Engineer: The target is bacterial integration host factor subunit alpha: MTLTKDTLIEMIRDKVGFPVKEAKDILETVLEEIKQKLEEGREVKISGFGKWTVKEKRSRPGRNPHTGQRIEITARRVVTFHPSDKLRESVNRQERVTDTGTSGDDEFE

The starting minibinder is: MIREELEELKFLYLLGYLISMIIAEIFGKEDEENRKMAEREAKAFEEEAEILQKLIEKIDELESQ

Modelled complex:
């Protein structure tokens, strides 16, 4: 986590020209906003990339892994990432480029 | 340019990694399966960022020739 955060701070610095401290403050503010939305059960969407949705699952039947007997699984929250169509298109484009560099493929002409 | 588009996508994947790790922290306390799922998502995002980094390095090598 820390290494990835430092990488993002550097990229913000390089792209926008902010001092390191200011770039760090921006990233931390964005991450805190995202954390708060997720804690509230709100959707987080990044245009051109995808979205995370929070859904509360009610109590449901389950099984004890020791005994195999039916038990009740308590309510919980589940977060799911849904890639955008634009992200899916970008992934397909990358695969074509890397395929050209590794082995022949009839998809790239 | 294509290099700039790859840098932007790399940024988004790394951000996605951090978001997935936040999800693991918040929701993984309630359910170990949620923790594992979020950590797998984070690893997938990190791997995509690594692929993009290699492509960027390849472009830089070709442009330096």
């Amino acid at each position: 986590m820390t290494l990835t955060k430092d990488t993002l701070i550097e990229m913000i610095r390089d792209k926008v020209g902010f001092p390191v401290k200011e770039a760090k403050d921006i990233l931390e503010t964005v991450l805190e906003e995202i954390k708060q939305k997720l804690e509230e059960g709100r959707e987080v969407k990044i245009s051109g990339f995808g979205k995370w949705t929070v859904k509360e699952k009610r109590s449901r039947p389950g099984r004890n892994p020791h005994t195999g007997q039916r038990i009740e699984i308590t309510a919980r929250r589940v977060v799911t990432f849904h890639p955008s169509d634009k992200l899916r298109e970008s992934v397909n484009r990358q695969e074509r480029v890397t395929d050209t560099g590794t082995s022949g493929d009839d998809e790239f002409e | 340019m294509i290099r700039e588009e790859l840098e932007e996508l790399k940024f988004l994947y790394l951000l996605g990694y951090l978001i997935s790790m936040i999800i693991a922290e918040i929701f993984g306390k309630e359910d170990e399966e949620n923790r594992k799922m979020a950590e797998r998502e984070a690893k997938a995002f990190e791997e995509e960022a690594e692929i993009l980094q290699k492509l960027i390095e390849k472009i830089d090598e070709l442009e330096s020739q």

Analyst: All structures and binding effects here come from computation, not measurement.

Engineer: Does mutating the binder from E to R at position 4 and Y to L at 17 sacrifice binding strength?

Analyst: Yes, predicted strength falls sharply, and no reliable complex emerges. In the baseline, E4 forms a salt bridge with target K15, and Y17 rests against target T4. Arginine may repel that lysine, while leucine removes an aromatic surface; either could contribute.

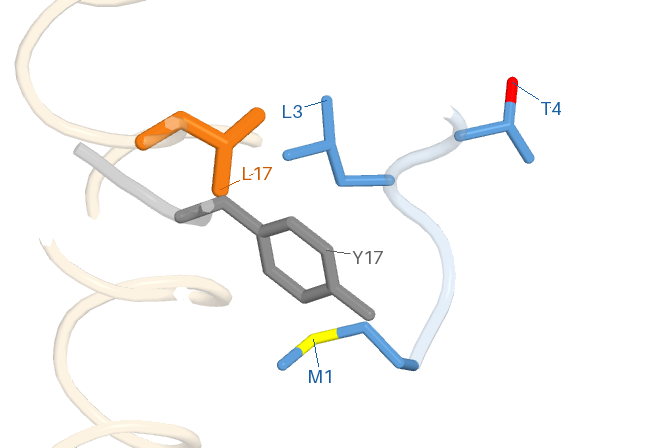
Y to L at 17 near target M1, L3 and T4, with the old side chain gray, the new one orange and target residues blue. In every panel, a dashed line is a polar contact in that particular model; the description keeps to bonds found in a majority of the models.

Engineer: Briefly: I to N at 23, I to V at 26, L to T at 52, and binding?

Analyst: Severely impaired in the prediction, with no dependable placement. Binder I23 normally sits against target L38, W52 and V79, I26 against K35 and E39, and L52 against Q94. Polar asparagine seems ill suited to that first, greasy patch, but the mutations aren't separated.

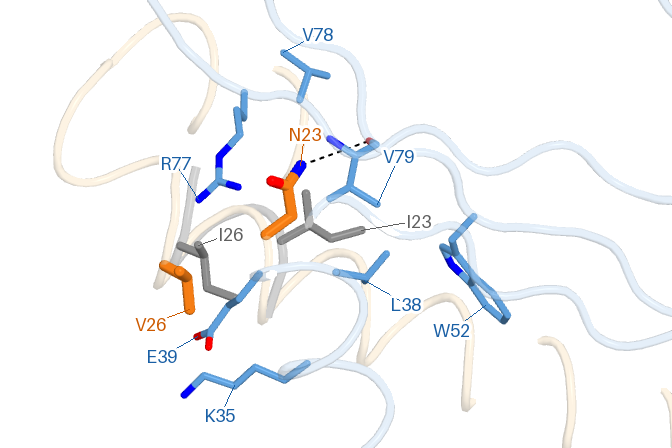
I to N at 23 and I to V at 26, with target K35, L38, E39, W52 and V79.

Engineer: I'm thinking about D to E at 31, E to L at 41 and E to V at 48. Worth it?

Analyst: Probably not; binding is predicted to fall. The binder's loop residue 31 keeps its salt bridge to target R76 but stops packing against it. L41 still meets target F81, while V48 loses a faint touch on Q94. Contacts appear at target V79, but binder F45 leaves target W52 and binder L52 leaves Q94, perhaps outweighing them.

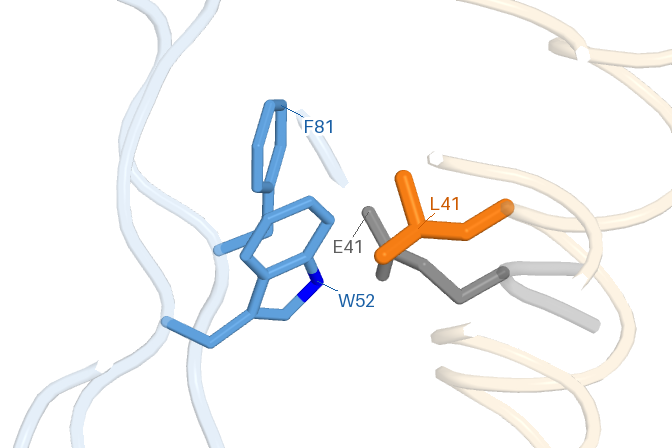
E to L at 41, with target W52 and F81.

Engineer: If the baseline acquires E to Y at 7, L to I at 12 and L to S at 52, which way does binding move?

Analyst: Far downward, most likely; the model cannot settle on a complex. Binder E7 only grazes target M11 and K15, whereas L12 lies against F49 and L52 against Q94. Isoleucine branches nearer the backbone and might fit F49 poorly, though no single cause is established.

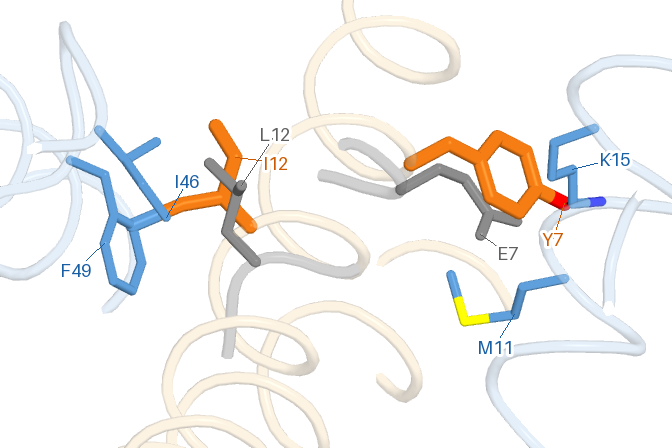
L to I at 12 and E to Y at 7, with target M11, K15, I46 and F49.

Engineer: Do K to R at 10 and N to Q at 34 sacrifice strength?

Analyst: No, predicted strength improves, and this becomes the baseline. In the binder's second helix, Q34 hydrogen-bonds to the backbone of target V79 instead of R77, and packs against V78. Its extra length may suit that strand. R10 only brushes target T7 and M11, where lysine leaned on M11, and binder E30 and L52 lose target R77 and Q94, respectively. The gain belongs to the pair.

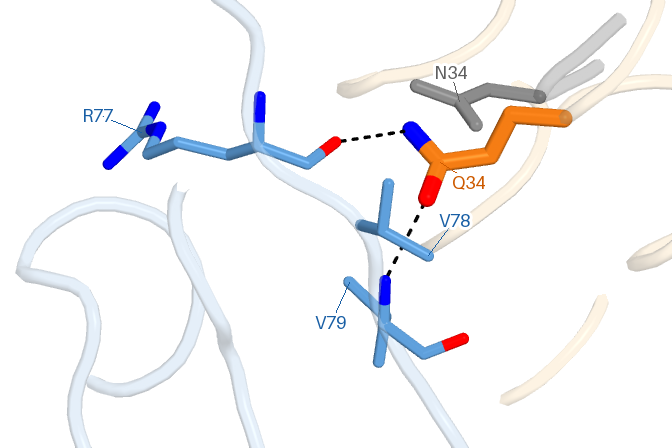
N to Q at 34, with target R77, V78 and V79.

Engineer: What do E to Q at 8, R to G at 10 and A to W at 44 do to binding?

Analyst: They impair it, by prediction. Binder W44 reaches target V91, which alanine did not, but neutral Q8 gives up a salt bridge to target K15 and G10 makes no lasting contact. Binder L9 gains target F49 while L15 loses L8 and I46. Glycine may also loosen the first helix.

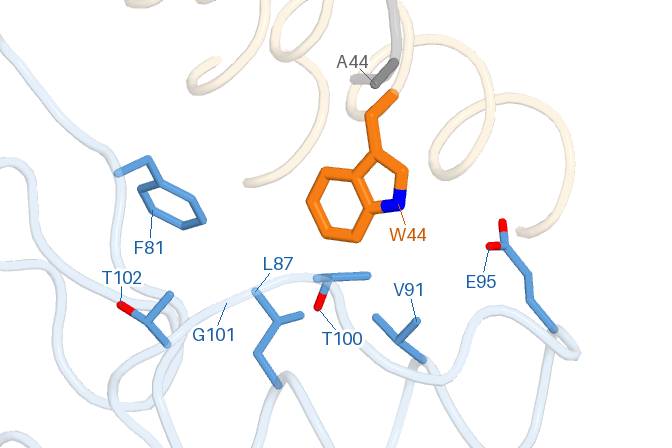
A to W at 44, with target F81, L87 and V91.

Engineer: Are E to Q at 33 and Q to M at 34 worth trying?

Analyst: Probably not; a large loss is predicted, with no trustworthy binding arrangement. Binder E33 has no stable target contact to lose. Methionine, however, lacks the amide that lets Q34 bond to the backbone of target V79, making it the likelier cause.

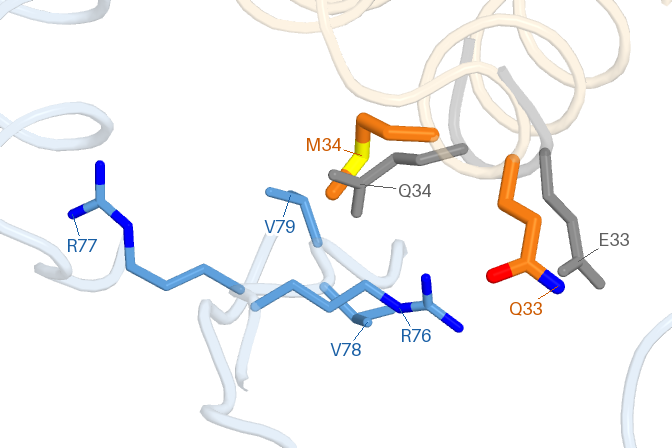
Q to M at 34 and E to Q at 33, laid onto the baseline pose beside target R76 to V79.

Engineer: Suppose the baseline takes E to A at 4 and E to R at 7. Where does binding go?

Analyst: Downward, most likely. Binder A4 cannot keep the salt bridge to target K15, and R7 skims target M11 just as glutamate did. Making this end of the helix more positive may be unfavorable near that lysine.

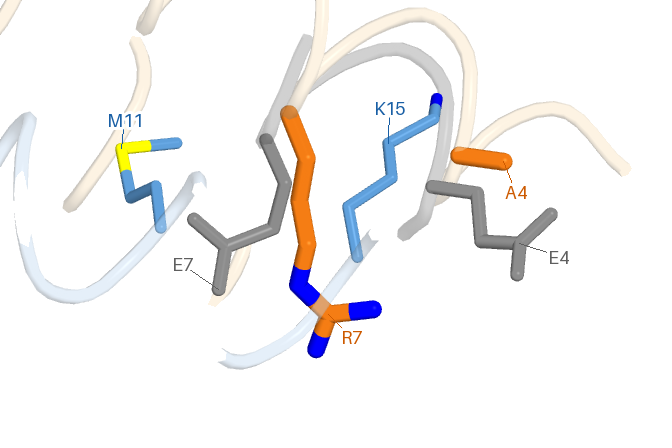
E to R at 7 and E to A at 4, with target M11 and K15.

Engineer: Is strength sacrificed with I to Q at 22, F to L at 27 and R to Y at 40?

Analyst: Yes, heavily, in the prediction. Binder Q22 stays against target L31 and bonds to its backbone, but loses K35. L27 retains target V79 without the ring's reach to L38 and R77. Position 40 remains unengaged. A hydrogen bond apparently cannot replace so much packing.

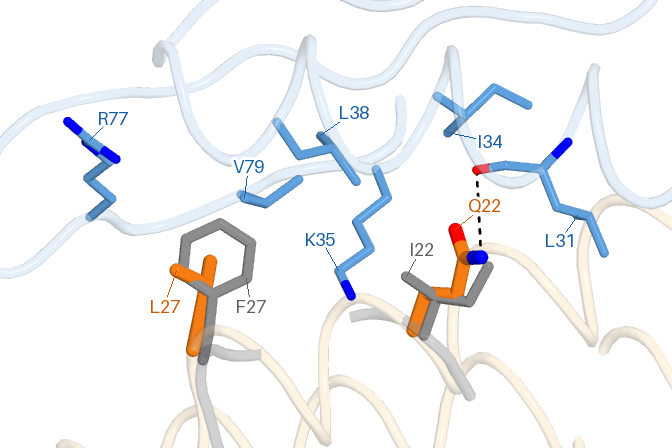
F to L at 27 and I to Q at 22, with target L31, K35, L38, R77 and V79.

Engineer: In brief, how do E to K at 4, M to K at 37 and F to Y at 45 affect binding?

Analyst: They are predicted to impair it greatly, leaving the complex uncertain. Lysine at 4 replaces the partner of target K15 with a like charge. Binder F45 nestles among target F49, W52 and F81, where tyrosine's hydroxyl may be hard to accommodate. M37 has no consistent target contact.

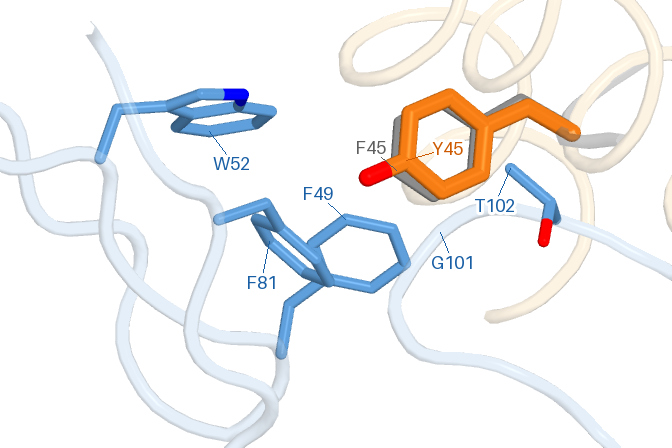
F to Y at 45, laid onto the baseline pose beside target F49, W52 and F81.

Engineer: How about S to E at 20, E to N at 41 and L to K at 55? Worth it?

Analyst: Probably, yes. A gain is predicted, and all three enter the baseline. Binder E20 hydrogen-bonds to target W52, which serine hardly reached; a longer acceptor plausibly suits the tryptophan's ring NH. N41 trades glancing contact with target W52 and F81 for packing on T100, and K55 newly brushes Q94. Binder Q34 loses target V78. No mutation earns the credit alone.

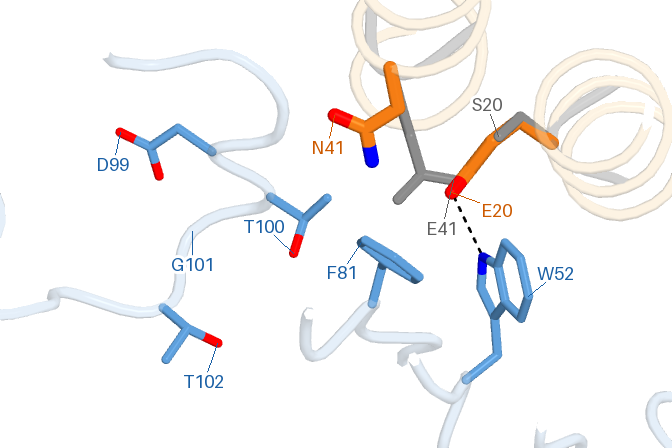
E to N at 41 and S to E at 20, with target W52, F81 and T100.

Engineer: With G to A at 16, I to R at 22 and E to Y at 48, which direction would binding move?

Analyst: Down, according to the prediction, despite new contacts. Binder A16 now presses on target F49 and W52, and Y48 goes from grazing Q94 to packing against V91 and F108 and hydrogen-bonding to E95. But R22 replaces isoleucine's packing on target L31 and K35 with a positive charge near K35. That repulsion may dominate, and binder L15 also loses target I46.

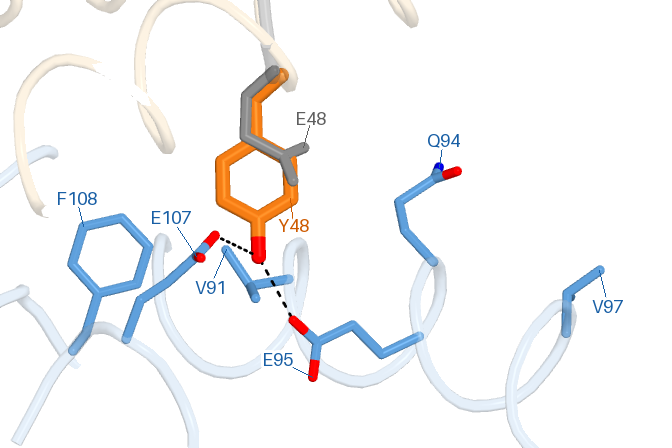
E to Y at 48, with target V91, Q94, E95 and F108.

Engineer: Would R to V at 10, E to Q at 48 and K to G at 55 cost strength?

Analyst: Yes, predicted binding weakens. Binder V10 sits more firmly on target M11, Q48 still skims target Q94, and G55 loses its light touch there. The bridge from binder E4 to target K15 also disappears. These shifts don't clearly explain the loss; glycine might destabilize the second helix.

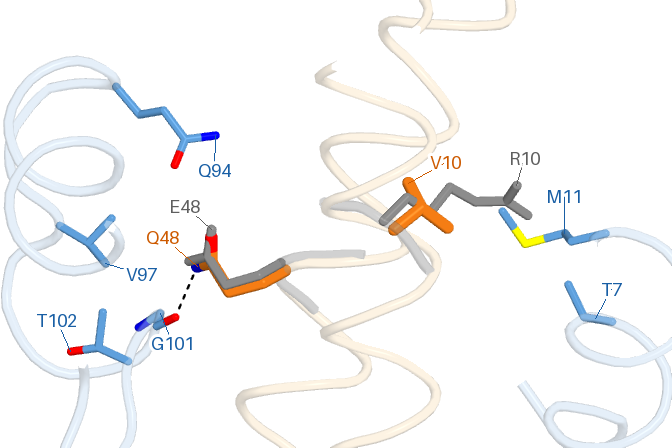
E to Q at 48 and R to V at 10, with target T7, M11 and Q94.

Engineer: Briefly: M to S at 1, I to V at 26, E to Q at 46, and binding?

Analyst: Predicted to improve, so these join the baseline. Binder position 1 stays unengaged, V26 keeps isoleucine's contacts with target K35 and E39, and Q46 just reaches target T4. Binder Q34 regains target V78, while E4 loses K15 and L15 loses I46. The contacts offer no clear reason for the gain, but valine at 26 is evidently tolerated, pointing to positions 23 or 52 for the second step's loss.

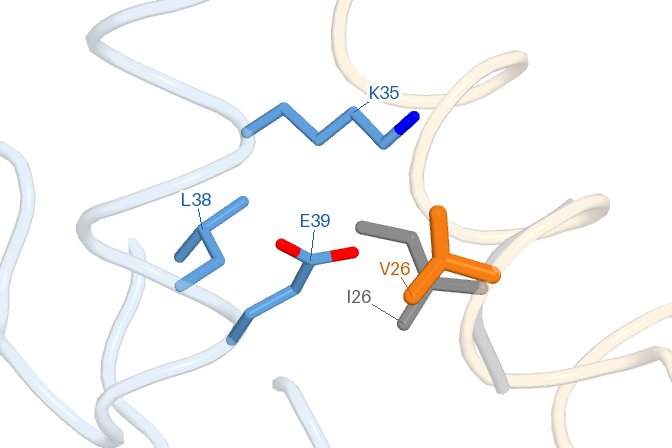
I to V at 26, with target K35, L38 and E39.

Engineer: I'm considering F to I at 11 and I to M at 19. Worthwhile?

Analyst: Probably not; predicted binding drops steeply. Binder I11 holds target L8 and M11 but misses I12, which the ring reached. M19 adds target V44 to I34 and W52, yet binder L14 loses target T7 and I23 loses L38. Both mutations are hydrophobic, so shape seems to matter here.

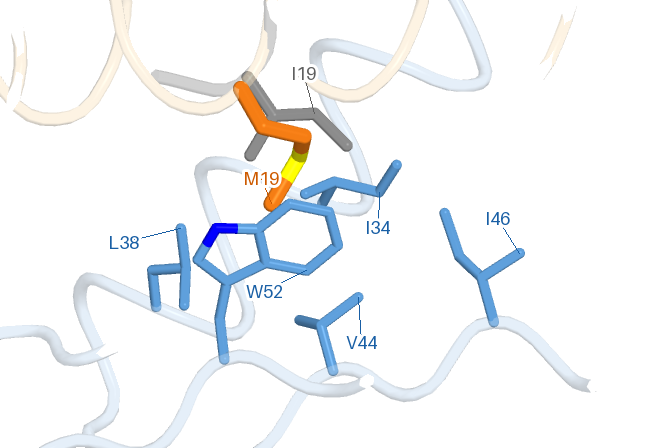
I to M at 19, with target I34, L38, V44 and W52.

Engineer: If the baseline gets L to F at 14, L to E at 18 and E to S at 48, where does binding head?

Analyst: Probably nowhere; the prediction is about flat, and the baseline stays. Binder F14 covers target T4, T7 and L8 as leucine did. E18 loses target M1 and L8, keeps T4, K5 and L31, and hydrogen-bonds to T2 and the K5 backbone, perhaps compensating. S48 gives up a marginal touch on target Q94.

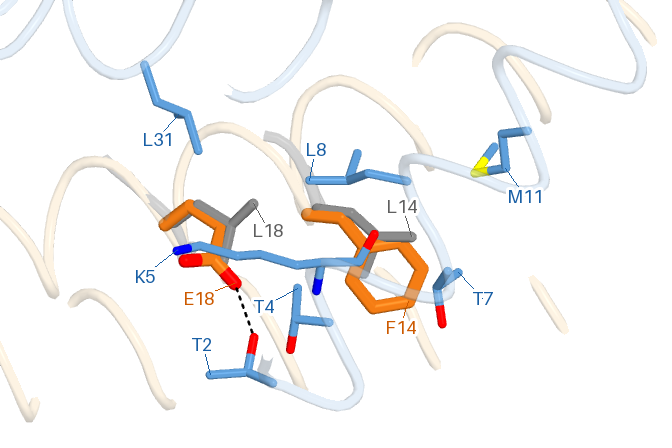
L to E at 18 and L to F at 14, with target T2, T4, K5, T7, L8 and L31.

Engineer: Which design comes out best?

Analyst: The one carrying S1, R10, E20, V26, Q34, N41, Q46 and K55, predicted to bind far better than the start: SIREELEELRFLYLLGYLIEMIIAEVFGKEDEEQRKMAERNAKAFQEEAEILQKKIEKIDELESQ

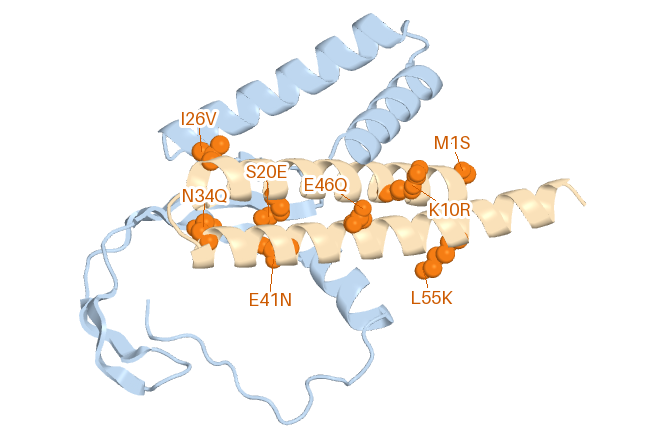
The final complex, target pale blue and binder pale orange, with side chains that differ from the start as orange spheres.

Engineer: What does this target want from a binder?

Analyst: The predictions favor a well-fitted hydrophobic first helix, though mutations were only compared in groups. Binder F11 and L14 cover the target helix around L8, L12 and Y13 meet F49, and I19, I22, I23 and F27 span target L31, I34, L38, W52 and V79. From the second helix, F45 meets target F49 and F81. Position 26 accepts a smaller branched residue, and 14 and 18 allow some variation.

Favored polar residues have specific partners: binder E20 with target W52, D31 with R76, and Q34 with the V79 backbone. The predictions argue against positive charge near target K15 or K35, polar residues at binder 22 or 23, smaller replacements for F11 or F27, and new glycines in the helices. Added contacts at the edges do not appear to make up for a disturbed core.